User: The target is a DinB family protein from Peribacillus.

Target sequence: MDSIFKQLQFVRGNTINSVKGLDQNTVGYQPEGFNNHIHWNYGHILTSTEMLLFKLAGKEYKYENQFPFFSGGTKPSGWEGTVATVEELTVALQEQEQRIIDTFKDSLDQSLANPIQLGGRLPLESVRDALTFCIYHEGLHQGTISSLKKVAVVQTV

Starting minibinder: SESDISLTEENARALRQLFDAIADDPELAEVETREEFLAFVSDVSRRNGATPRQIDLLHRQLEDRFSERPEDVSWKEFYEYFLIF

The two are predicted to dock like this:
């Protein structure tokens, strides 16, 4: 198995561990100066990875309609009704990890059906390019989760 | 404030569908200015059944992020970035 999938497993494991044991007050806390909170970032990892990998690869993609609160351009302020729980998102993140491996293990170097030039500078042309970026992007949101956890401890006491 | 609206499940789905309609419209690649971008977003949104209030919300969400667009990045590329980050 290509080492990129080991990196995915490592990063996704860290994502899931980052929210382990947090209560709803913590995951839903939006500090001053932040546009979102832990719960949003956690769901955004799921939905953005689905778009950046499966949609760009021209594959069937999931979660867009099921989890509409976490797309780029959304904010948690004003959320009403039942938003997917951290537990539901964890199940989906585990499913997505396995489905990425099962779908792409023999096709990492295939061209994307829908290539992009991200930010006008970074070509995403192969499945490998997209998956490499998804791992980076997940790490970026893990960093945001880590910062939010630190602020939440200080602010909620 | 008075400009804030609730983000219900139905509104979130509608907003996602609208984001996709904007991304998929080939005229986005021809947008050159901020004013053309906002007008384009309004036009596609209206054609997809968005209310004036929904269009105002989308404009504000986009405008809040305009400082994140480098000057050498097209409005199409900015919009794709907006959907990701």
């Amino acid at each position: 198995m290509d080492s990129i999938f080991k990196q995915l497993q490592f990063v996704r494991g860290n994502t899931i561990n980052s929210v382990k044991g947090l209560d709803q007050n913590t995951v839903g806390y939006q500090p001053e100066g932040f546009n979102n909170h832990i719960h949003w970032n956690y769901g955004h990892i799921l939905t953005s990875t689905e778009m950046l990998l499966f949609k760009l690869a021209g594959k069937e993609y999931k979660y867009e309609n099921q989890f509409p609160f976490f797309s780029g351009g959304t904010k948690p302020s004003g959320w009403e009704g039942t938003v997917a729980t951290v537990e539901e998102l964890t199940v989906a993140l585990q499913e997505q990890e396995q489905r990425i491996i099962d779908t792409f293990k023999d096709s990492l170097d295939q061209s994307l059906a829908n290539p992009i030039q991200l930010g006008g500078r970074l070509p995403l042309e192969s499945v490998r390019d997209a998956l490499t970026f998804c791992i980076y992007h997940e790490g970026l949101h893990q960093g945001t989760i880590s910062s939010l956890k630190k602020v939440a401890v200080v602010q909620t006491v | 404030s008075e400009s804030d609206i609730s983000l219900t499940e139905e509104n979130a789905r509608a907003l996602r569908q609208l984001f996709d309609a904007i991304a998929d419209d080939p005229e986005l690649a021809e947008v050159e200015t901020r004013e053309e971008f906002l007008a384009f977003v309004s036009d596609v949104s209206r054609r997809n059944g968005a209310t004036p209030r929904q269009i105002d919300l989308l404009h504000r969400q986009l405008e809040d992020r305009f400082s994140e667009r480098p000057e050498d990045v097209s409005w199409k590329e900015f919009y794709e970035y907006f959907l990701i980050f």

Reply: Every structure and binding outcome discussed here is computed, and none has been measured.

User: The first trial is E9R/F85L, in the binder's first helix and at its C-terminus. What happens?

Reply: The pair underperforms the starting design in silico. Neither version has a reliable placement on the target, so contacts cannot explain the difference. The starting design remains the reference, the best so far against which each trial is compared.

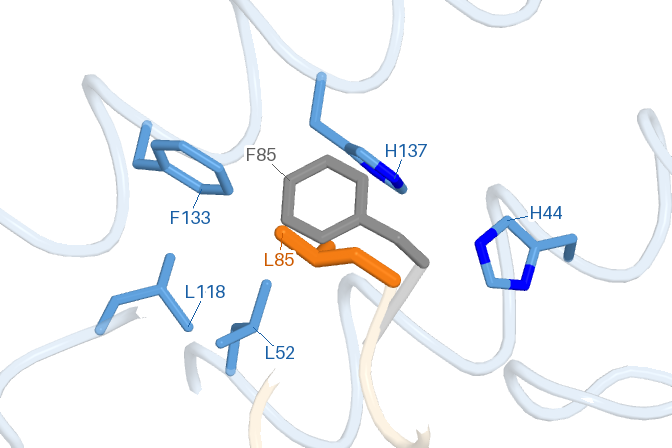
F85L near target H44, L52, L118, F133 and H137, with the old side chain in gray, the new one in orange and target residues in blue. In every panel, a dashed line is a polar contact in that particular model; the text goes by what most predictions agree on, which may be fewer bonds.

User: What about F19K, also in helix 1?

Reply: Predicted affinity is far higher. With phenylalanine the binder has no dependable pose, whereas the lysine hydrogen bonds to the backbone of G72 in a target loop. Lysine can donate a bond to an exposed backbone carbonyl and the phenyl ring cannot, which may help fix the binder in place. F19K enters the reference.

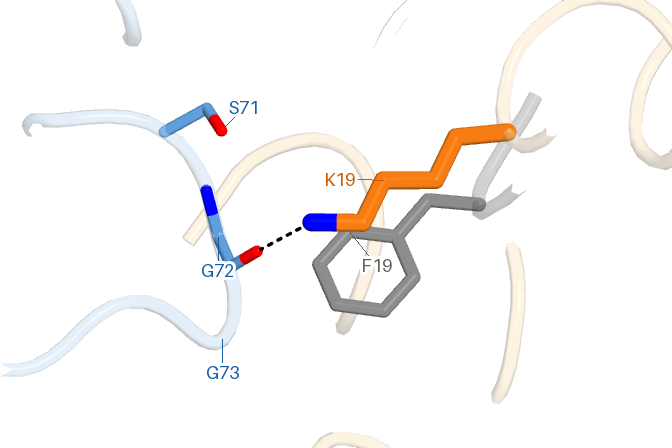
F19K beside target S71, G72 and G73.

User: How does R65H/Y81I do, in helices 4 and 5?

Reply: It ranks lower and is dropped. R65 grazes target G72 and G73, and histidine grazes only G73. Isoleucine rests against target L118 and G119, where Y81 only brushes L118, but binder F85 loses its own contact with L118. The isoleucine may be displacing a more useful partner, though the effects of the two replacements cannot be separated.

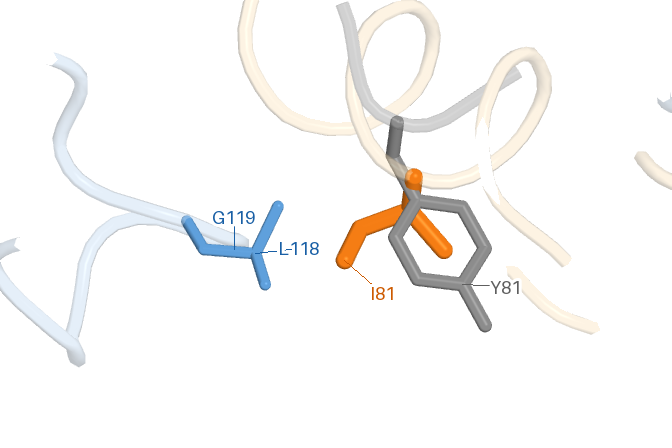
Y81I with target L118 and G119.

User: And E9Y/Q17K, both in helix 1?

Reply: This is computed to be favorable, and both replacements join the reference. E9 lies against target F69; tyrosine covers both P68 and F69 and hydrogen bonds to the backbone of target Q66. Q17 skims target N65, while K17 makes no lasting contact, and binder R16 gains a hydrogen bond to N65. An aromatic ring suits a proline and phenylalanine surface, so Y9 is the likelier contributor, but it is not tested alone.

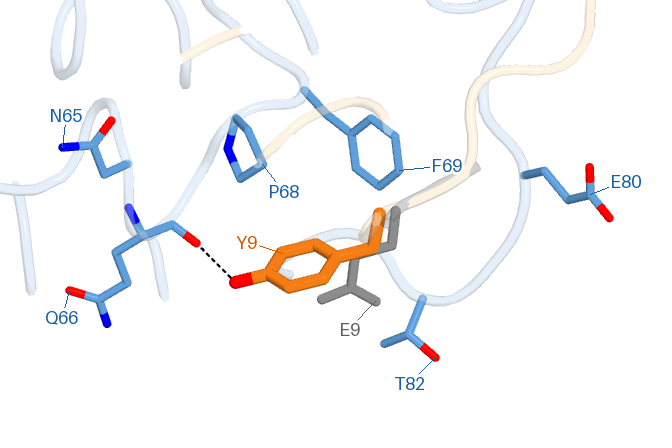
E9Y among target N65, Q66, P68, F69, E80 and T82.

User: What does D24P do, near the end of helix 1?

Reply: The predicted effect is strongly negative, so D24 stays. The aspartate's faint contact with target K55 disappears, and the rest of the helix rearranges its contacts. Binder R16 loses its bond to target N65, and Y9 gains one to that residue's backbone. Like charges also meet: binder R16 nears target K55, and binder D20 nears target E64. Proline lacks the amide hydrogen used in helical bonding, so it plausibly distorts this helix.

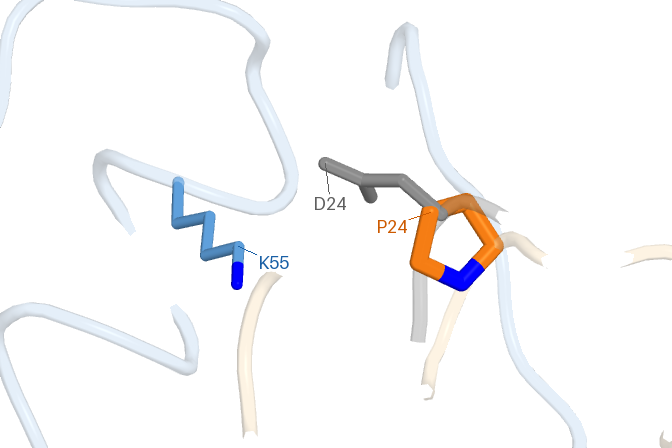
D24P next to target K55.

User: What about Y81H, in helix 5?

Reply: It ranks about level with the reference and is not kept. Y81 now leans on target L118, and the smaller histidine has no persistent target contact. That particular contact therefore appears dispensable.

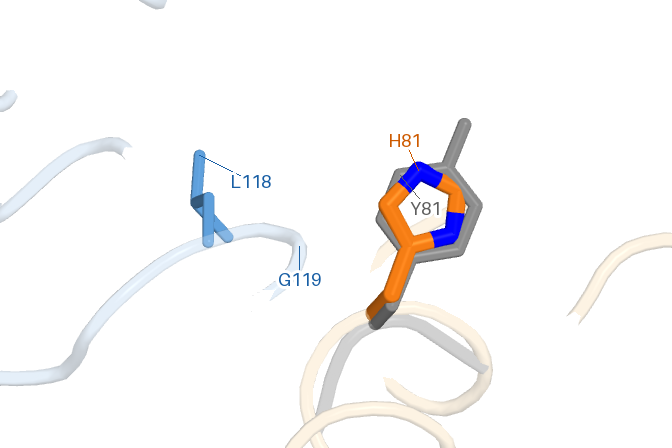
Y81H near target L118 and G119.

User: How does R16V fare, in helix 1?

Reply: It outperforms the reference in silico and is carried forward. Arginine lies along target E64 and P68 and hydrogen bonds to N65; valine gives up that bond but sits against all three. Elsewhere, binder K19 gains a hydrogen bond to target S71, D20 meets target Y61, and the I84 backbone bonds to target H44, although F85 leaves target L52. A compact side chain may let the binder settle more closely, outweighing the lost polar contact.

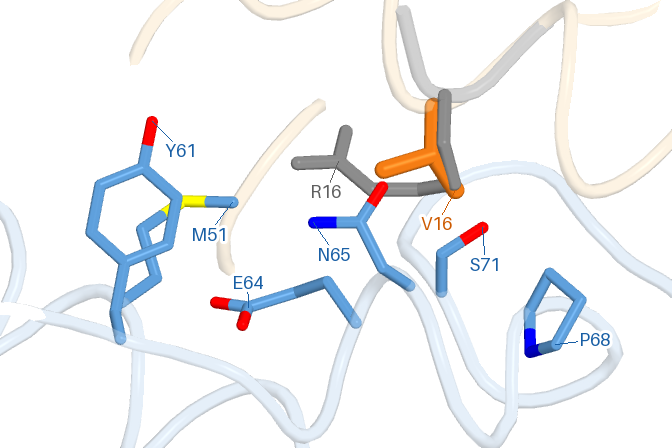
R16V amid target M51, Y61, E64, N65, P68 and S71.

User: Next is D4P/E80Y, in the binder's opening loop and helix 5.

Reply: Predicted affinity is essentially unchanged, and neither replacement is adopted. Proline reaches target S77, where D4 has no regular partner. At binder position 80, tyrosine lies against target I116 just as glutamate does, and binder V73 settles onto target G119. The added contacts bring no evident benefit.

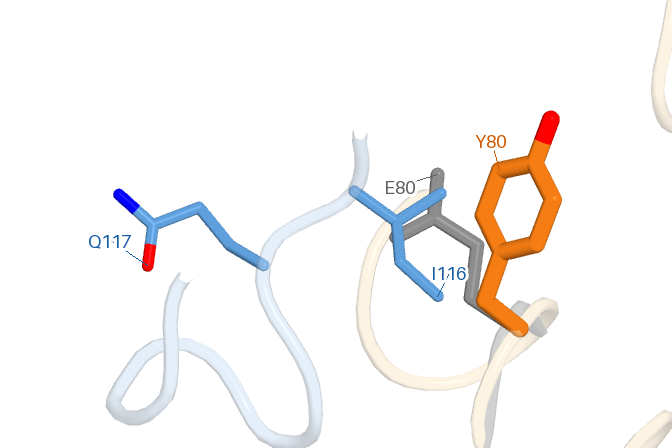
E80Y with target I116 and Q117.

User: And E80Y alone?

Reply: The predicted effect is neutral, so the binder keeps its glutamate. Either side chain rests on target I116, and binder D4 picks up a hydrogen bond to target S77. I116 seems as content with the carbon portion of glutamate as with a ring.

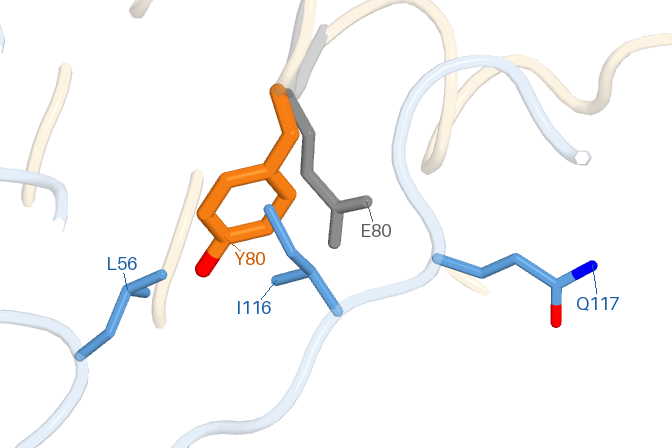
E80Y near target L56, I116 and Q117.

User: What happens with S6P, in the opening loop?

Reply: It performs on a par with the reference in silico, and S6 is retained. Serine both touches and hydrogen bonds to the target's E80, while proline keeps only the touch. The bond may be worth little, or a stiffer loop may offset its loss.

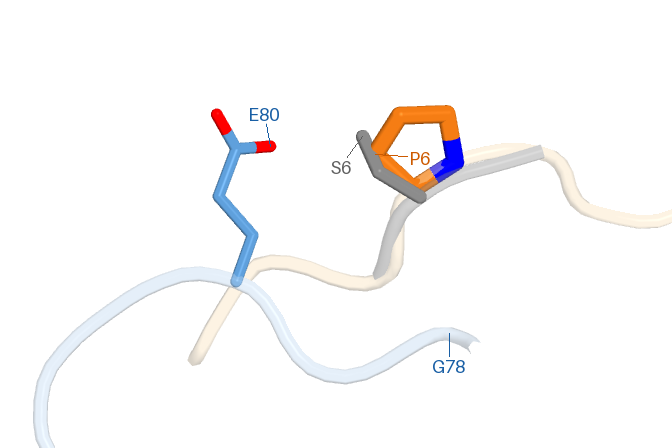
S6P beside target G78 and E80.

User: What about Y81W?

Reply: The ranking hardly moves, and the reference stands. Tryptophan makes fuller contact with target L118, which Y81 only grazes in the current reference. Since histidine also makes no difference, ring size seems to matter little here.

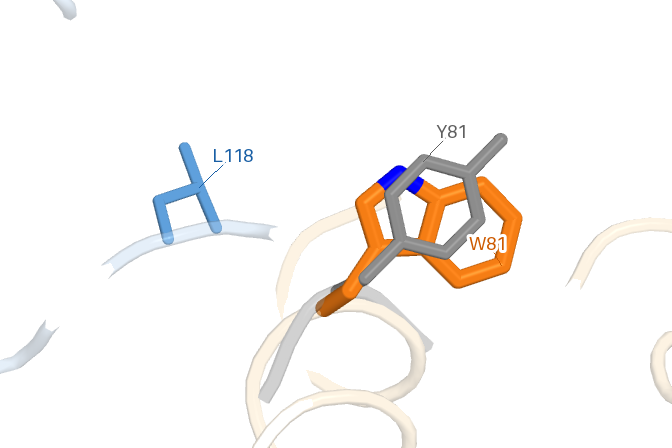
Y81W with target L118.

User: And D4P by itself?

Reply: It is computed to be neutral and is left out. Proline again meets target S77, while aspartate holds no consistent contact. Both halves of D4P/E80Y are thus neutral separately, so that pair is not hiding a gain behind a loss.

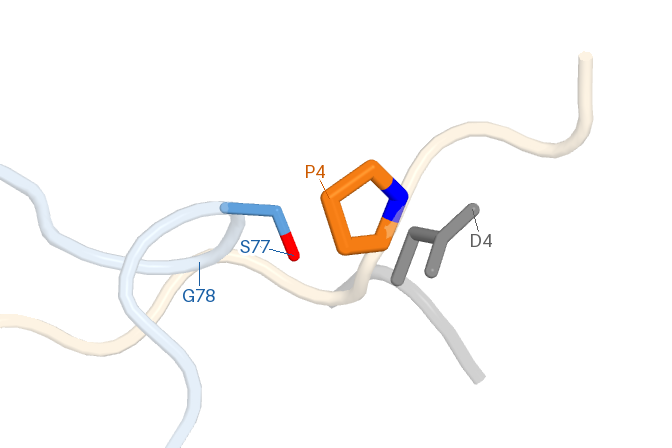
D4P near target S77 and G78.

User: How does V73M do, in the loop before helix 5?

Reply: Predicted affinity stays about the same, so valine remains. The longer methionine lies against target G119, which valine just brushes, and binder I84 gains contact with target M51. A glycine in a loop offers little nonpolar surface, which may explain why the extra reach earns nothing.

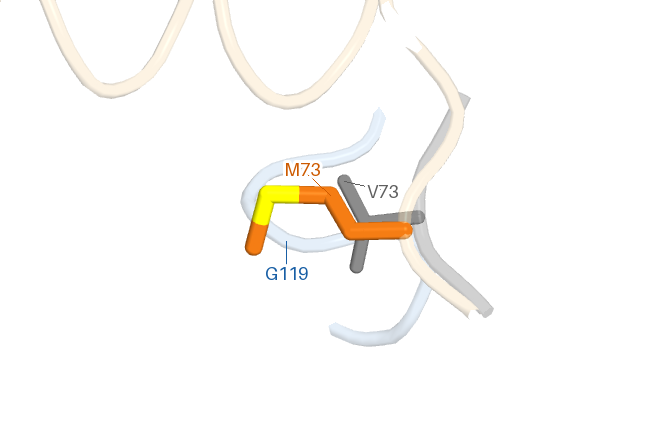
V73M next to target G119.

User: What about S67P, in helix 4?

Reply: It ranks alongside the reference and is not taken up. Neither serine nor proline engages the target. Proline seems tolerated here, unlike at position 24, perhaps because any disturbance falls away from the interface.

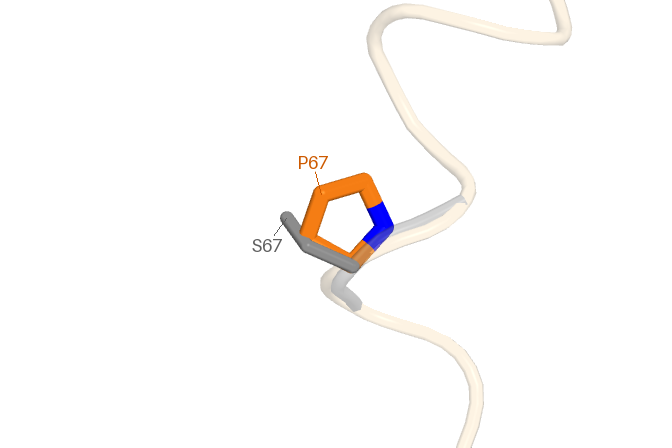
S67P, with no target residue close enough to be drawn.

User: What does D20H do, back in helix 1?

Reply: There is no clear predicted effect, and D20 stays. Aspartate forms a salt bridge with target K55, and both touches and hydrogen bonds to target Y61. Histidine instead lies against target M51, K55 and Y61 and hydrogen bonds to K55 and E64. Meanwhile binder V16 loses target N65, and binder F82 loses target G72. This looks like an even trade, suggesting that the salt bridge is replaceable.

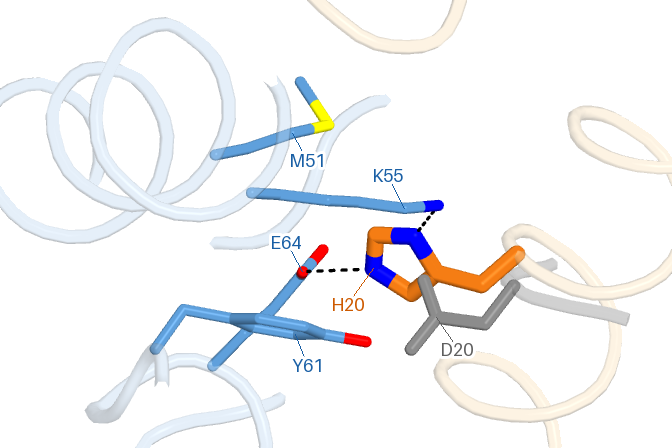
D20H among target M51, K55, Y61 and E64.

User: How about V16I/K19R, in the same helix?

Reply: The pair is computed to be unfavorable and is discarded. Isoleucine keeps valine's contacts with target E64, N65 and P68. Arginine keeps lysine's bond to the target G72 backbone but loses the one to S71. Binder R13 gains a bond to the target N65 backbone and V73 meets target G119, but binder D20, E80 and L83 lose their packing against target Y61, I116 and M51, respectively. The larger side chains may loosen the overall fit, though neither can be blamed individually.

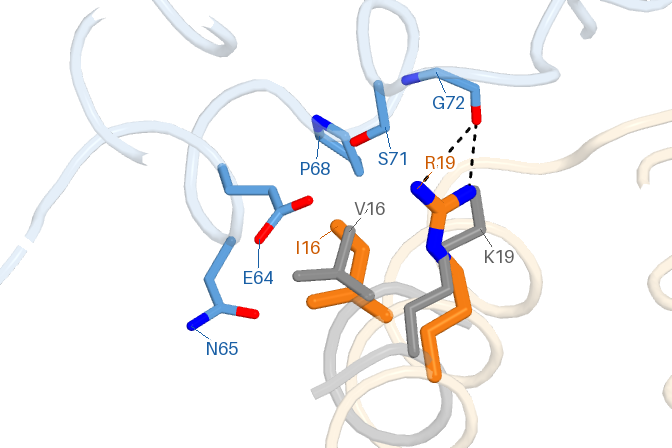
V16I/K19R with target E64, N65, P68, S71 and G72.

User: And D72Y/I84N, in helix 5 and the loop before it?

Reply: Predicted affinity is much lower, and the reference is unchanged. Binder D72 skims target R121, while tyrosine finds no stable partner. I84 sits against target L52 and bonds through its backbone to target H44; asparagine loses that bond and only grazes L52 and I116. Binder V16, D20 and E80 also lose packing against target N65, Y61 and I116, respectively. A polar amide in hydrophobic surroundings is the likelier cause, but D72Y may contribute.

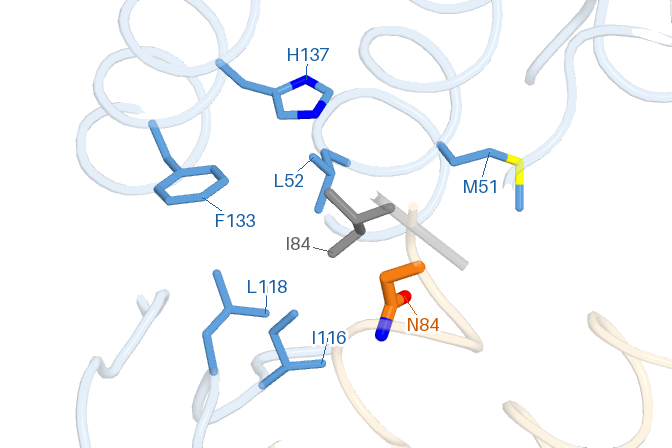
I84N amid target M51, L52, I116, L118, F133 and H137.

User: What about R65K/I84V, in helices 4 and 5?

Reply: In silico it roughly matches the reference, and it is not adopted. Lysine gives up arginine's light touch on target G73. Valine preserves the backbone bond to target H44 and nestles among M51, L52, L118, F133 and H137. Binder V73 meets target G119, and binder E80 bonds to the target Q117 backbone. The V16 contact with target N65 and the D20 packing with target Y61 vanish here too, so those losses alone probably do not explain the drop with D72Y/I84N. Position 84 appears to accept either branched nonpolar residue.

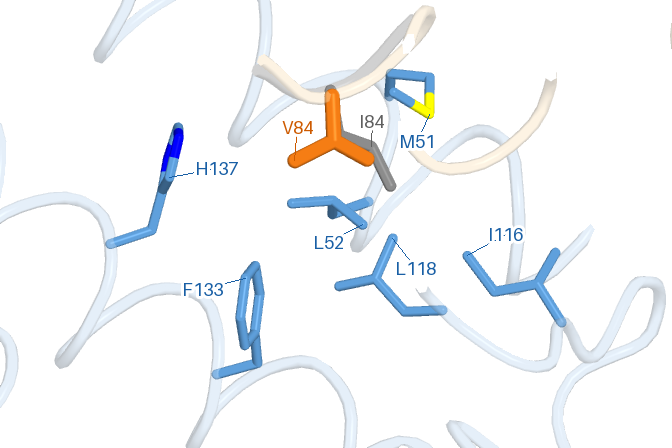
I84V amid target M51, L52, I116, L118, F133 and H137.

User: Which design is best overall?

Reply: The one carrying E9Y/R16V/Q17K/F19K. It ranks far higher than the start and has a confidently predicted interface.

Its sequence is: SESDISLTYENARALVKLKDAIADDPELAEVETREEFLAFVSDVSRRNGATPRQIDLLHRQLEDRFSERPEDVSWKEFYEYFLIF

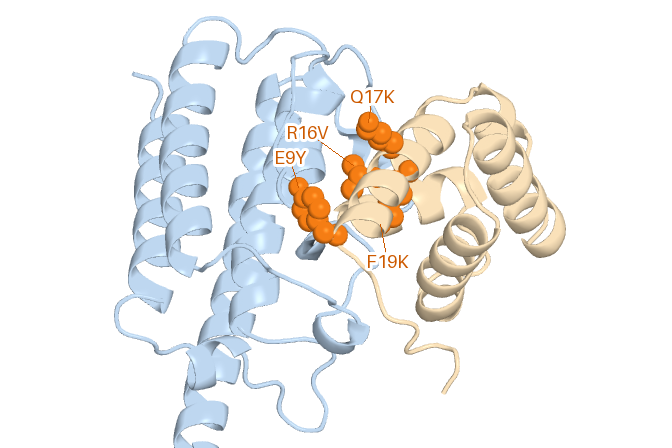
The final complex, with the target in pale blue, the binder in pale orange and side chains that differ from the start as orange spheres.

User: So what does this target want from a binder?

Reply: The predictions favor a first helix fitted to the target surface from E64 to G72. Lysine at binder position 19, bonding to target S71 and G72, has the strongest support. Position 16 does better with compact valine than with arginine. Tyrosine at 9 covers target P68 and F69, with help from binder L7, A12 and R13, although its benefit is seen only together with Q17K. Position 20 accepts aspartate or histidine against target K55 and Y61.

At the binder's C-terminus, the models favor nonpolar side chains: L83 on target M51, isoleucine or valine at 84 on target L52 with its backbone bonded to H44, and F85 against target L118, F133 and H137. Binder F82 and Q61 meet the target loop at G73, and binder D64 forms a salt bridge with target K75, but these positions are not varied.

The predictions argue against proline at 24 and, less certainly because they come from paired replacements, against enlarging 16 and 19 together, isoleucine at 81 and a polar residue at 84. Extra contact from binder positions 4 and 73, or a larger ring at 81, brings no computed gain.